# Side-chain swaps in an antibody Fv against a DUF3802 protein

How does an antibody hold a largely helical surface where methionine, leucine and alanine sit among serines and charged side chains? It has to cover the nonpolar groups while accommodating their polar neighbours. That is the problem posed by this site on a DUF3802 domain-containing protein from Colwelliaceae.

Target sequence: MKSLLKSIQYDMLDFIEGEDEGDADYTSEDVKLCITSLLEFMSSMASEAQTLESSKEHVKTVVLSLNSLNHQCGDCLIETDQREDICEFIKKVMSAANVVFSGDITEEWREW

Starting Fv: VH: QVQLVQSGAEVKKPGASVKVSCKAFGYISPMSIAHWVRQAPGQGLEWVGWIIIVFDVTNYAQKFQGRVTMTRDTSISTAYMELSRLRSDDTAVYYCARLDPDNPYSWIWGQGTMVTVSS VL: DIQMTQSPSSVSASVGDRVTIACRASESVSNKLNWYQQRPGKAPQLLIYAASNLQSGVPSRFSGSGSGTDFTLTINSLQPEDFATYYCQQLGTLPLTFGGGTKLEIK

Predicted starting complex, target first:
């Protein structure tokens, strides 16, 4: 989990470093907001016992937050590699909470 | 019933480090969060950060980034907070808090650990 | 970071009075706001969770209201044991933040 969050963060930051920060479609603050949203999801899932229903509400919350953030960044913050890593992160948190689910739990709300 | 017992009071000089422990007795969820909150004498409550025990994932308030480290030892049900490069305005009571498994909307608080930083 | 502004910072009141304490968030926290009571030398104790839900064992003279950015704690018919410091805390966004506190003193 810690390494997956670092991978997401560093991949986004590496893109900014290849351009002047003023020329990039998103900033280091946008990266922090993304990581914070993932941490808030993890915190919500860890704060109480979860059912599939309560877990879906937490998944919906984080996915909608990332939709908004990505739109603010011209749909350039979350690319294929980040999408795959974020979806894997969400699945691992769900598994650790012992929530049984099938398919892509994010697909209903995810725009990225 | 879950109970949190913190390590005893400490007196430190500026520039030193302190490590506060918080041992849990009774059942707590392995996925549970340990929060750390401090309160300077006569002042309000200030959130320092948290650690998610099962994942060893931390988040710190910006004010403490680079000076605080939160760890745990699951084999003895203990969470730790270490604060380095102490200064006099770090003098405070440091509380640990965890989710109450019998009341999921409430935290169980430790008794607090007084840390005094003086020359 | 979401700033929590609590008012008043202190209030003097008599037993039997009604007191209202306000807490304002700099951004919406939905209903994710707790109220705590703290006596000197003790850890905080939860009174109200999710803006308006009374914690088990807390007297019914305590109530909470509000959503979004504006929240209130109301204490009806103050009792001697209610003279303490009160804090709000938002749990909607990291970092978690507390209000500055309201010290309730006997007049």
């Amino acid at each position: 989990m810690k390494s997956l969050l670092k991978s997401i963060q560093y991949d986004m930051l590496d893109f900014i470093e290849g351009e002047d920060e003023g020329d990039a479609d998103y900033t280091s603050e946008d990266v922090k907001l993304c990581i914070t949203s993932l941490l808030e999801f993890m915190s919500s899932m860890a704060s109480e016992a979860q059912t599939l229903e309560s877990s879906k509400e937490h998944v919906k919350t984080v996915v909608l937050s990332l939709n908004s953030l990505n739109h603010q960044c011209g749909d350039c913050l979350i690319e294929t590699d980040q999408r795959e890593d974020i979806c894997e992160f969400i699945k691992k948190v769900m598994s650790a909470a012992n929530v049984v689910f099938s398919g892509d739990i994010t697909e209903e709300w995810r725009e990225w | 019933q879950v109970q949190l017992v913190q390590s005893g009071a400490e007196v430190k000089k500026p520039g030193a480090s302190v490590k506060v422990s918080c041992k849990a007795f009774g059942y707590i969820s392995p996925m549970s969060i340990a929060h750390w909150v401090r309160q300077a004498p006569g002042q309000g409550l200030e959130w320092v950060g948290w650690i998610i025990i099962v994942f060893d994932v931390t988040n710190y308030a910006q004010k403490f980034q680079g000076r605080v480290t939160m760890t745990r030892d699951t084999s003895i049900s203990t969470a730790y907070m270490e604060l380095s490069r102490l200064r006099s305005d770090d003098t405070a009571v440091y509380y640990c808090a965890r989710l109450d498994p019998d009341n999921p909307y409430s935290w169980i608080w430790g008794q607090g650990t007084m840390v005094t930083v003086s020359s | 970071d979401i700033q929590m502004t609590q008012s008043p910072s202190s209030v003097s009141a008599s037993v039997g009075d009604r007191v209202t304490i306000a807490c304002r968030a700099s951004e919406s926290v939905s209903n994710k706001l707790n109220w705590y009571q703290q006596r000197p030398g003790k850890a905080p104790q939860l009174l109200i969770y999710a803006a308006s839900n009374l914690q088990s064992g807390v007297p019914s003279r305590f109530s909470g209201s509000g959503s979004g950015t504006d929240f209130t704690l109301t204490i009806n018919s103050l009792q001697p044991e209610d003279f303490a410091t009160y804090y709000c805390q938002q749990l909607g966004t990291l970092p978690l933040t507390f209000g500055g506190g309201t010290k309730l003193e006997i007049k």

All structures here are computed, and each effect is judged from the modelled interface rather than measured. Each mutant is compared with the parent, meaning the best design so far. Antibody residues carry VH or VL, unprefixed residues belong to the target, and numbering is sequential along each chain.

## VH F55H

VH F55, in CDR-H2, rests against target M1, M42 and A96. Swapping it for histidine has a strongly negative predicted effect. The mutant cannot be placed reliably on the target; a smaller, more polar ring probably suits this greasy patch poorly.

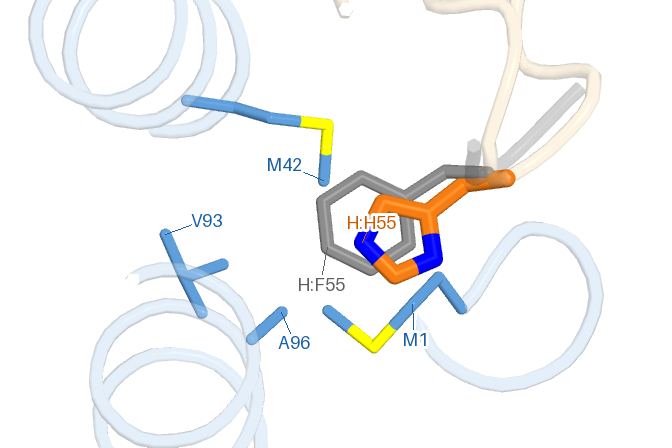
VH F55H laid onto the parent's pose, with the old side chain gray, the new one orange and target M1, M42, V93 and A96 blue. Here and below, any dashes link polar atoms that lie close in one sampled model; some don't hold up in repeat predictions, and the text doesn't count them.

## VH F55Y

Tyrosine keeps the ring that meets M1, M42 and A96 and adds a hydroxyl. The predicted effect is negative, and again the pose is uncertain. Both replacements add polarity, suggesting that this patch prefers a plain hydrocarbon ring.

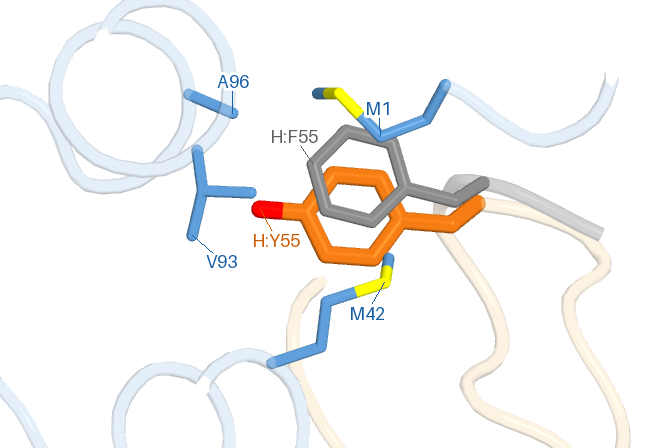
VH F55Y with target M1, M42, V93 and A96.

## VH M31L

In CDR-H1, VH M31 lies across M45, A46, A96 and A97. With leucine, the predicted effect is negative. There is no dependable pose to inspect, but since leucine is also hydrophobic, its shorter, branched shape is the likelier problem.

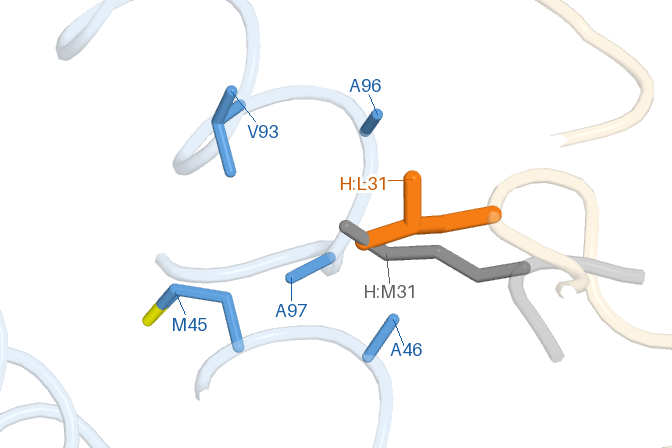
VH M31L with target M45, A46, V93, A96 and A97.

## VH L99P

Proline replaces VH L99, a CDR-H3 residue that contacts S47. The predicted effect is large and positive, and this mutant becomes the parent. Proline still meets S47, while VH M31 gains V93 and VH I52 gains A46. Its constrained backbone may shape CDR-H3 so that the neighbouring loops seat more closely.

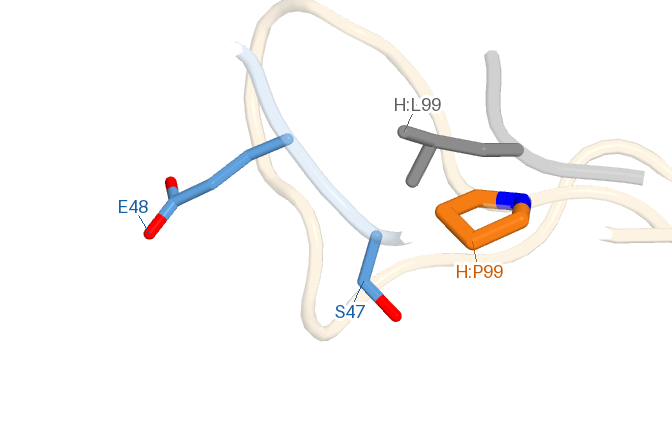
VH L99P with target S47 and E48.

## VH M31I

VH M31, now touching M45, A46, V93, A96 and A97, is swapped for isoleucine. The effect is predicted to be negative. Isoleucine loses V93 and keeps the rest. Taken with the leucine mutant, this suggests that methionine's flexible reach matters.

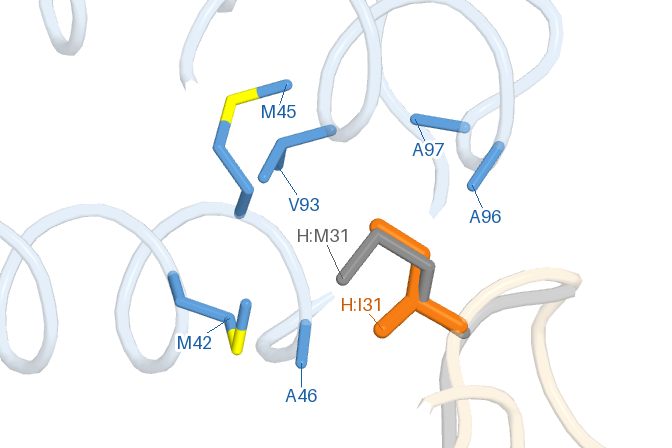
VH M31I with target M42, M45, A46, V93, A96 and A97.

## VH P30K

VH P30, in CDR-H1, grazes A96 and N98. Lysine here has a neutral predicted effect, so proline stays. The lysine finds no lasting partner, and a new contact between VH V57 and target L5 brings no evident benefit.

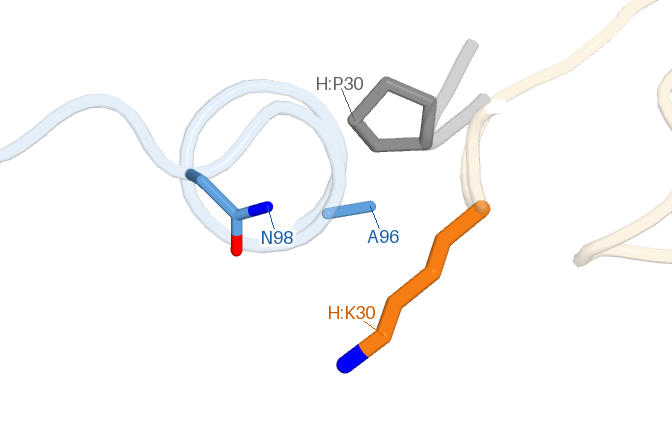
VH P30K with target A96 and N98.

## VH P30V

Valine puts a small branched side chain where VH P30 brushes A96 and N98. The prediction is essentially unchanged, and the parent stands. Valine skims the same residues, probably burying little more than proline does.

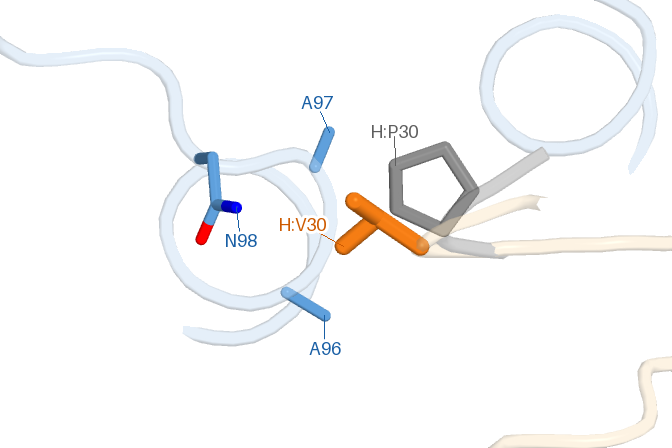
VH P30V with target A96, A97 and N98.

## VH N59Y

VH N59, in CDR-H2, sits against target L39. Swapping in tyrosine has a positive predicted effect and is carried forward. The partner is still L39, but an aromatic face plausibly covers a leucine better than a small polar amide can.

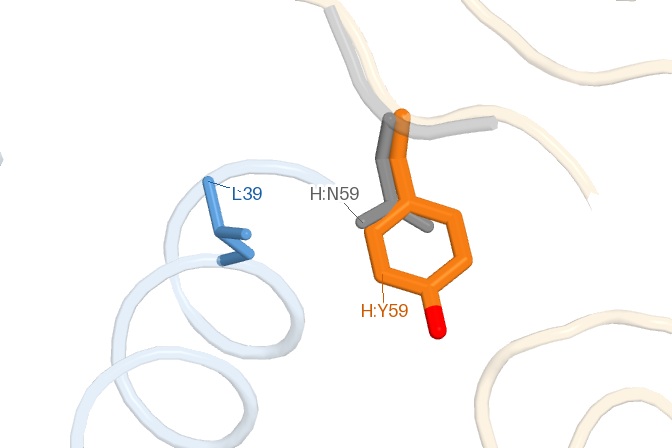
VH N59Y with target L39.

## VH P30M

Methionine offers a long nonpolar chain in place of VH P30, at the fringe of A96 and N98. The predicted effect is neutral, and the swap is not kept. Methionine makes no persistent contact; as with lysine and valine, the position seems too peripheral to matter much.

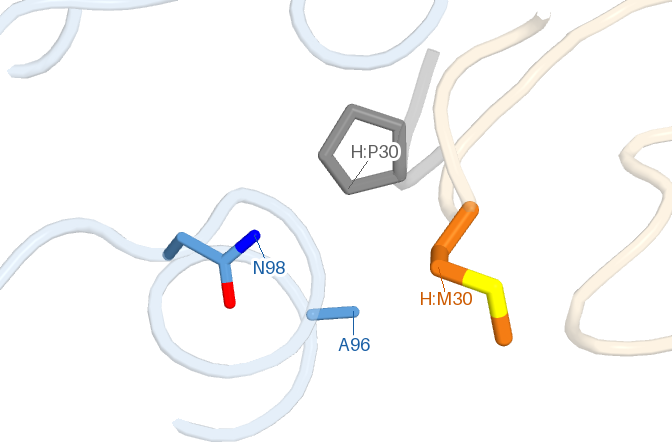
VH P30M with target A96 and N98.

## VH V57W

In the current parent, VH V57 of CDR-H2 nestles against M1 and M42. For tryptophan, the predicted effect is strongly negative. No trustworthy pose emerges, but the bulky indole likely overfills a space that accommodates valine.

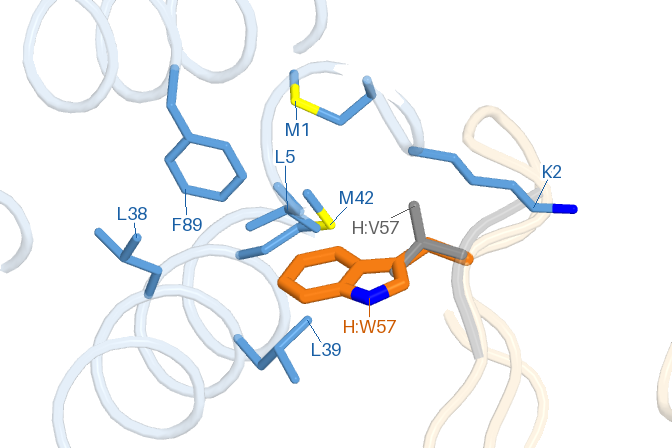
VH V57W laid onto the parent's pose, with target M1, K2, L5, L38, L39, M42 and F89.

## VH Y105N

VH Y105, in CDR-H3, has no consistent contact with the target. Asparagine gives a positive predicted effect, making this mutant the new parent. It has no consistent partner either, so the contacts do not explain the gain.

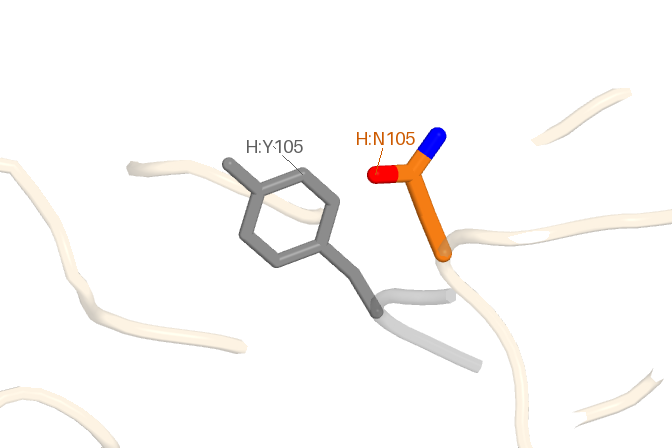
VH Y105N, with no target residue near enough to draw.

## VL L94D

VL L94, in CDR-L3, leans on L39 and E40 and forms a backbone hydrogen bond to E40. Swapping it for aspartate has a large negative predicted effect. Aspartate keeps the E40 contacts and adds a hydrogen bond to S43, but loses L39 and brings its negative charge close to that of E40. Repulsion and lost nonpolar packing probably outweigh the added bond.

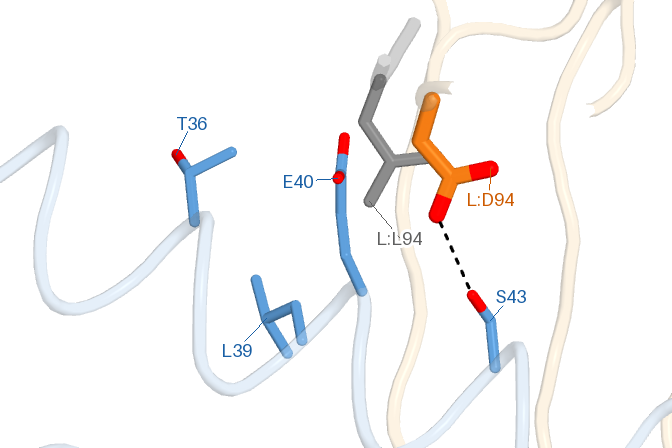
VL L94D with target T36, L39, E40 and S43.

## VL T93S

Serine removes a methyl group from VL T93, which lightly touches E40. The predicted effect is neutral, and threonine remains. The glancing contact survives, suggesting that the methyl contributes little.

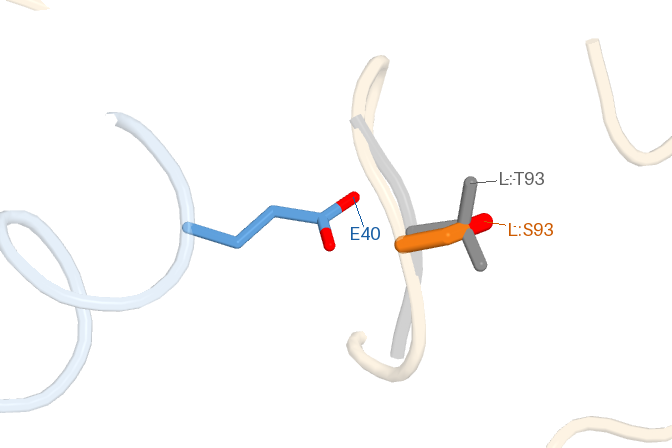
VL T93S with target E40.

## VL G92D

VL G92, also in CDR-L3 and just within reach of E40, becomes aspartate. The prediction hardly moves, so the parent is retained. Contact with E40 stays marginal, which may be why an acid is tolerated here but not at VL position 94.

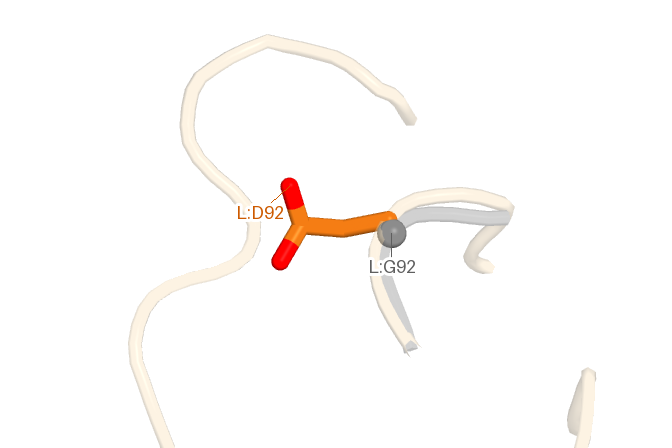
VL G92D, with no target residue near enough to draw.

## VH P99H

Histidine replaces VH P99 where it meets S47. Here the predicted effect is negative. Histidine still touches S47, but VH M31 loses V93 and VH V57 loses M1. Leucine, proline and histidine all reach S47, so proline's advantage more likely lies in loop shape and how the other loops sit.

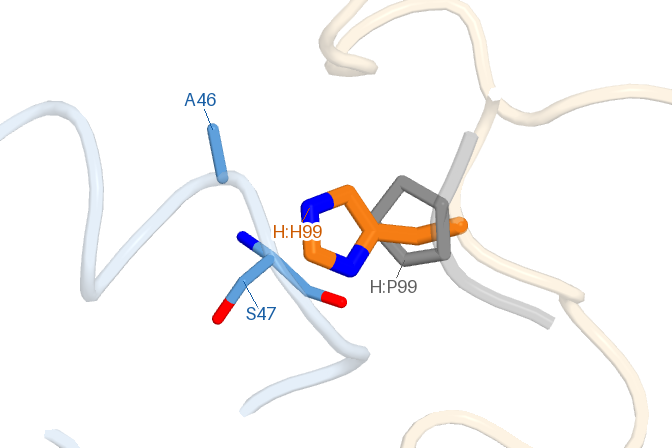
VH P99H with target A46 and S47.

## VH P104S

VH P104, in CDR-H3, lies against E48. The swap to serine is neutral in the prediction and is not adopted. Serine keeps that contact and adds a hydrogen bond to E48, which may merely replace bonds to water.

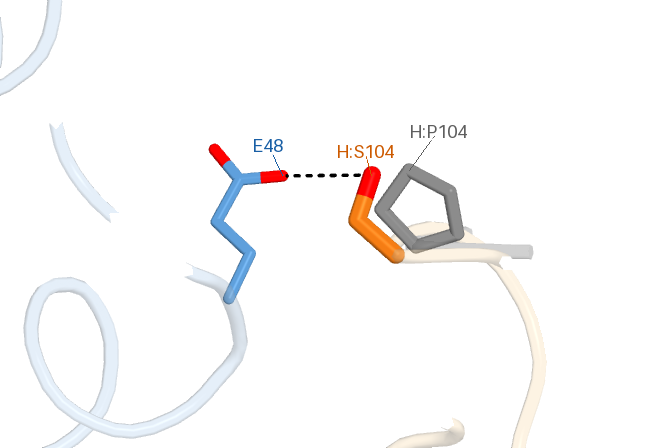
VH P104S with target E48.

## The Fv with VH N59Y, L99P and Y105N

The best design in the series carries these three swaps. Their combined predicted effect relative to the start is strongly positive, and the interface is modelled with confidence.

Final Fv: VH: QVQLVQSGAEVKKPGASVKVSCKAFGYISPMSIAHWVRQAPGQGLEWVGWIIIVFDVTYYAQKFQGRVTMTRDTSISTAYMELSRLRSDDTAVYYCARPDPDNPNSWIWGQGTMVTVSS VL: DIQMTQSPSSVSASVGDRVTIACRASESVSNKLNWYQQRPGKAPQLLIYAASNLQSGVPSRFSGSGSGTDFTLTINSLQPEDFATYYCQQLGTLPLTFGGGTKLEIK

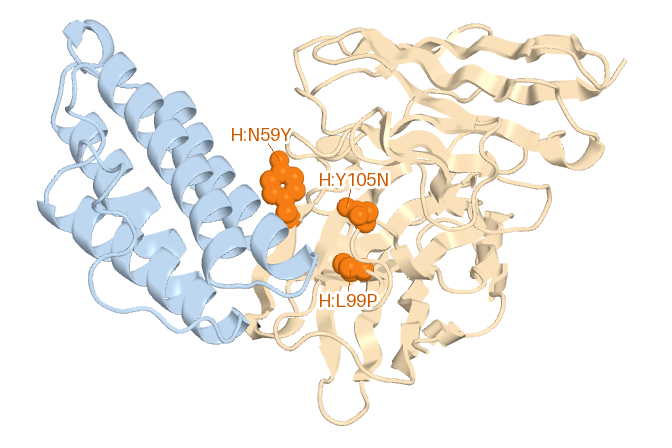
The whole final complex, with the target pale blue, the Fv pale orange and the side chains that differ from the start as orange spheres.

## What this target wants

The predictions favor a closely fitted nonpolar centre. VH M31 spans M42, M45, A46, V93, A96 and A97, and does better as a flexible methionine than as either branched replacement. VH F55 covers M1, M42, V93 and A96 and prefers a ring without polar groups. VH V57 meets M1, L5 and M42 and appears to need a compact side chain.

Around target L39, the models favor aromatic VH Y59 and aliphatic VL L94. In CDR-H3 they prefer VH P99, probably for its backbone, and VH N105, for reasons unclear. VH I33, VH W50 and VH I52 add packing, and VH D56 forms a salt bridge with K2, though no mutant tests these residues.

The swaps to avoid, by these predictions, put polarity at VH 55, branching at VH 31, great bulk at VH 57 or an acid at VL 94 beside E40. VH 30, VH 104, VL 92 and VL 93 tolerate the swaps tried but gain nothing from them, even with an added hydrogen bond at VH 104.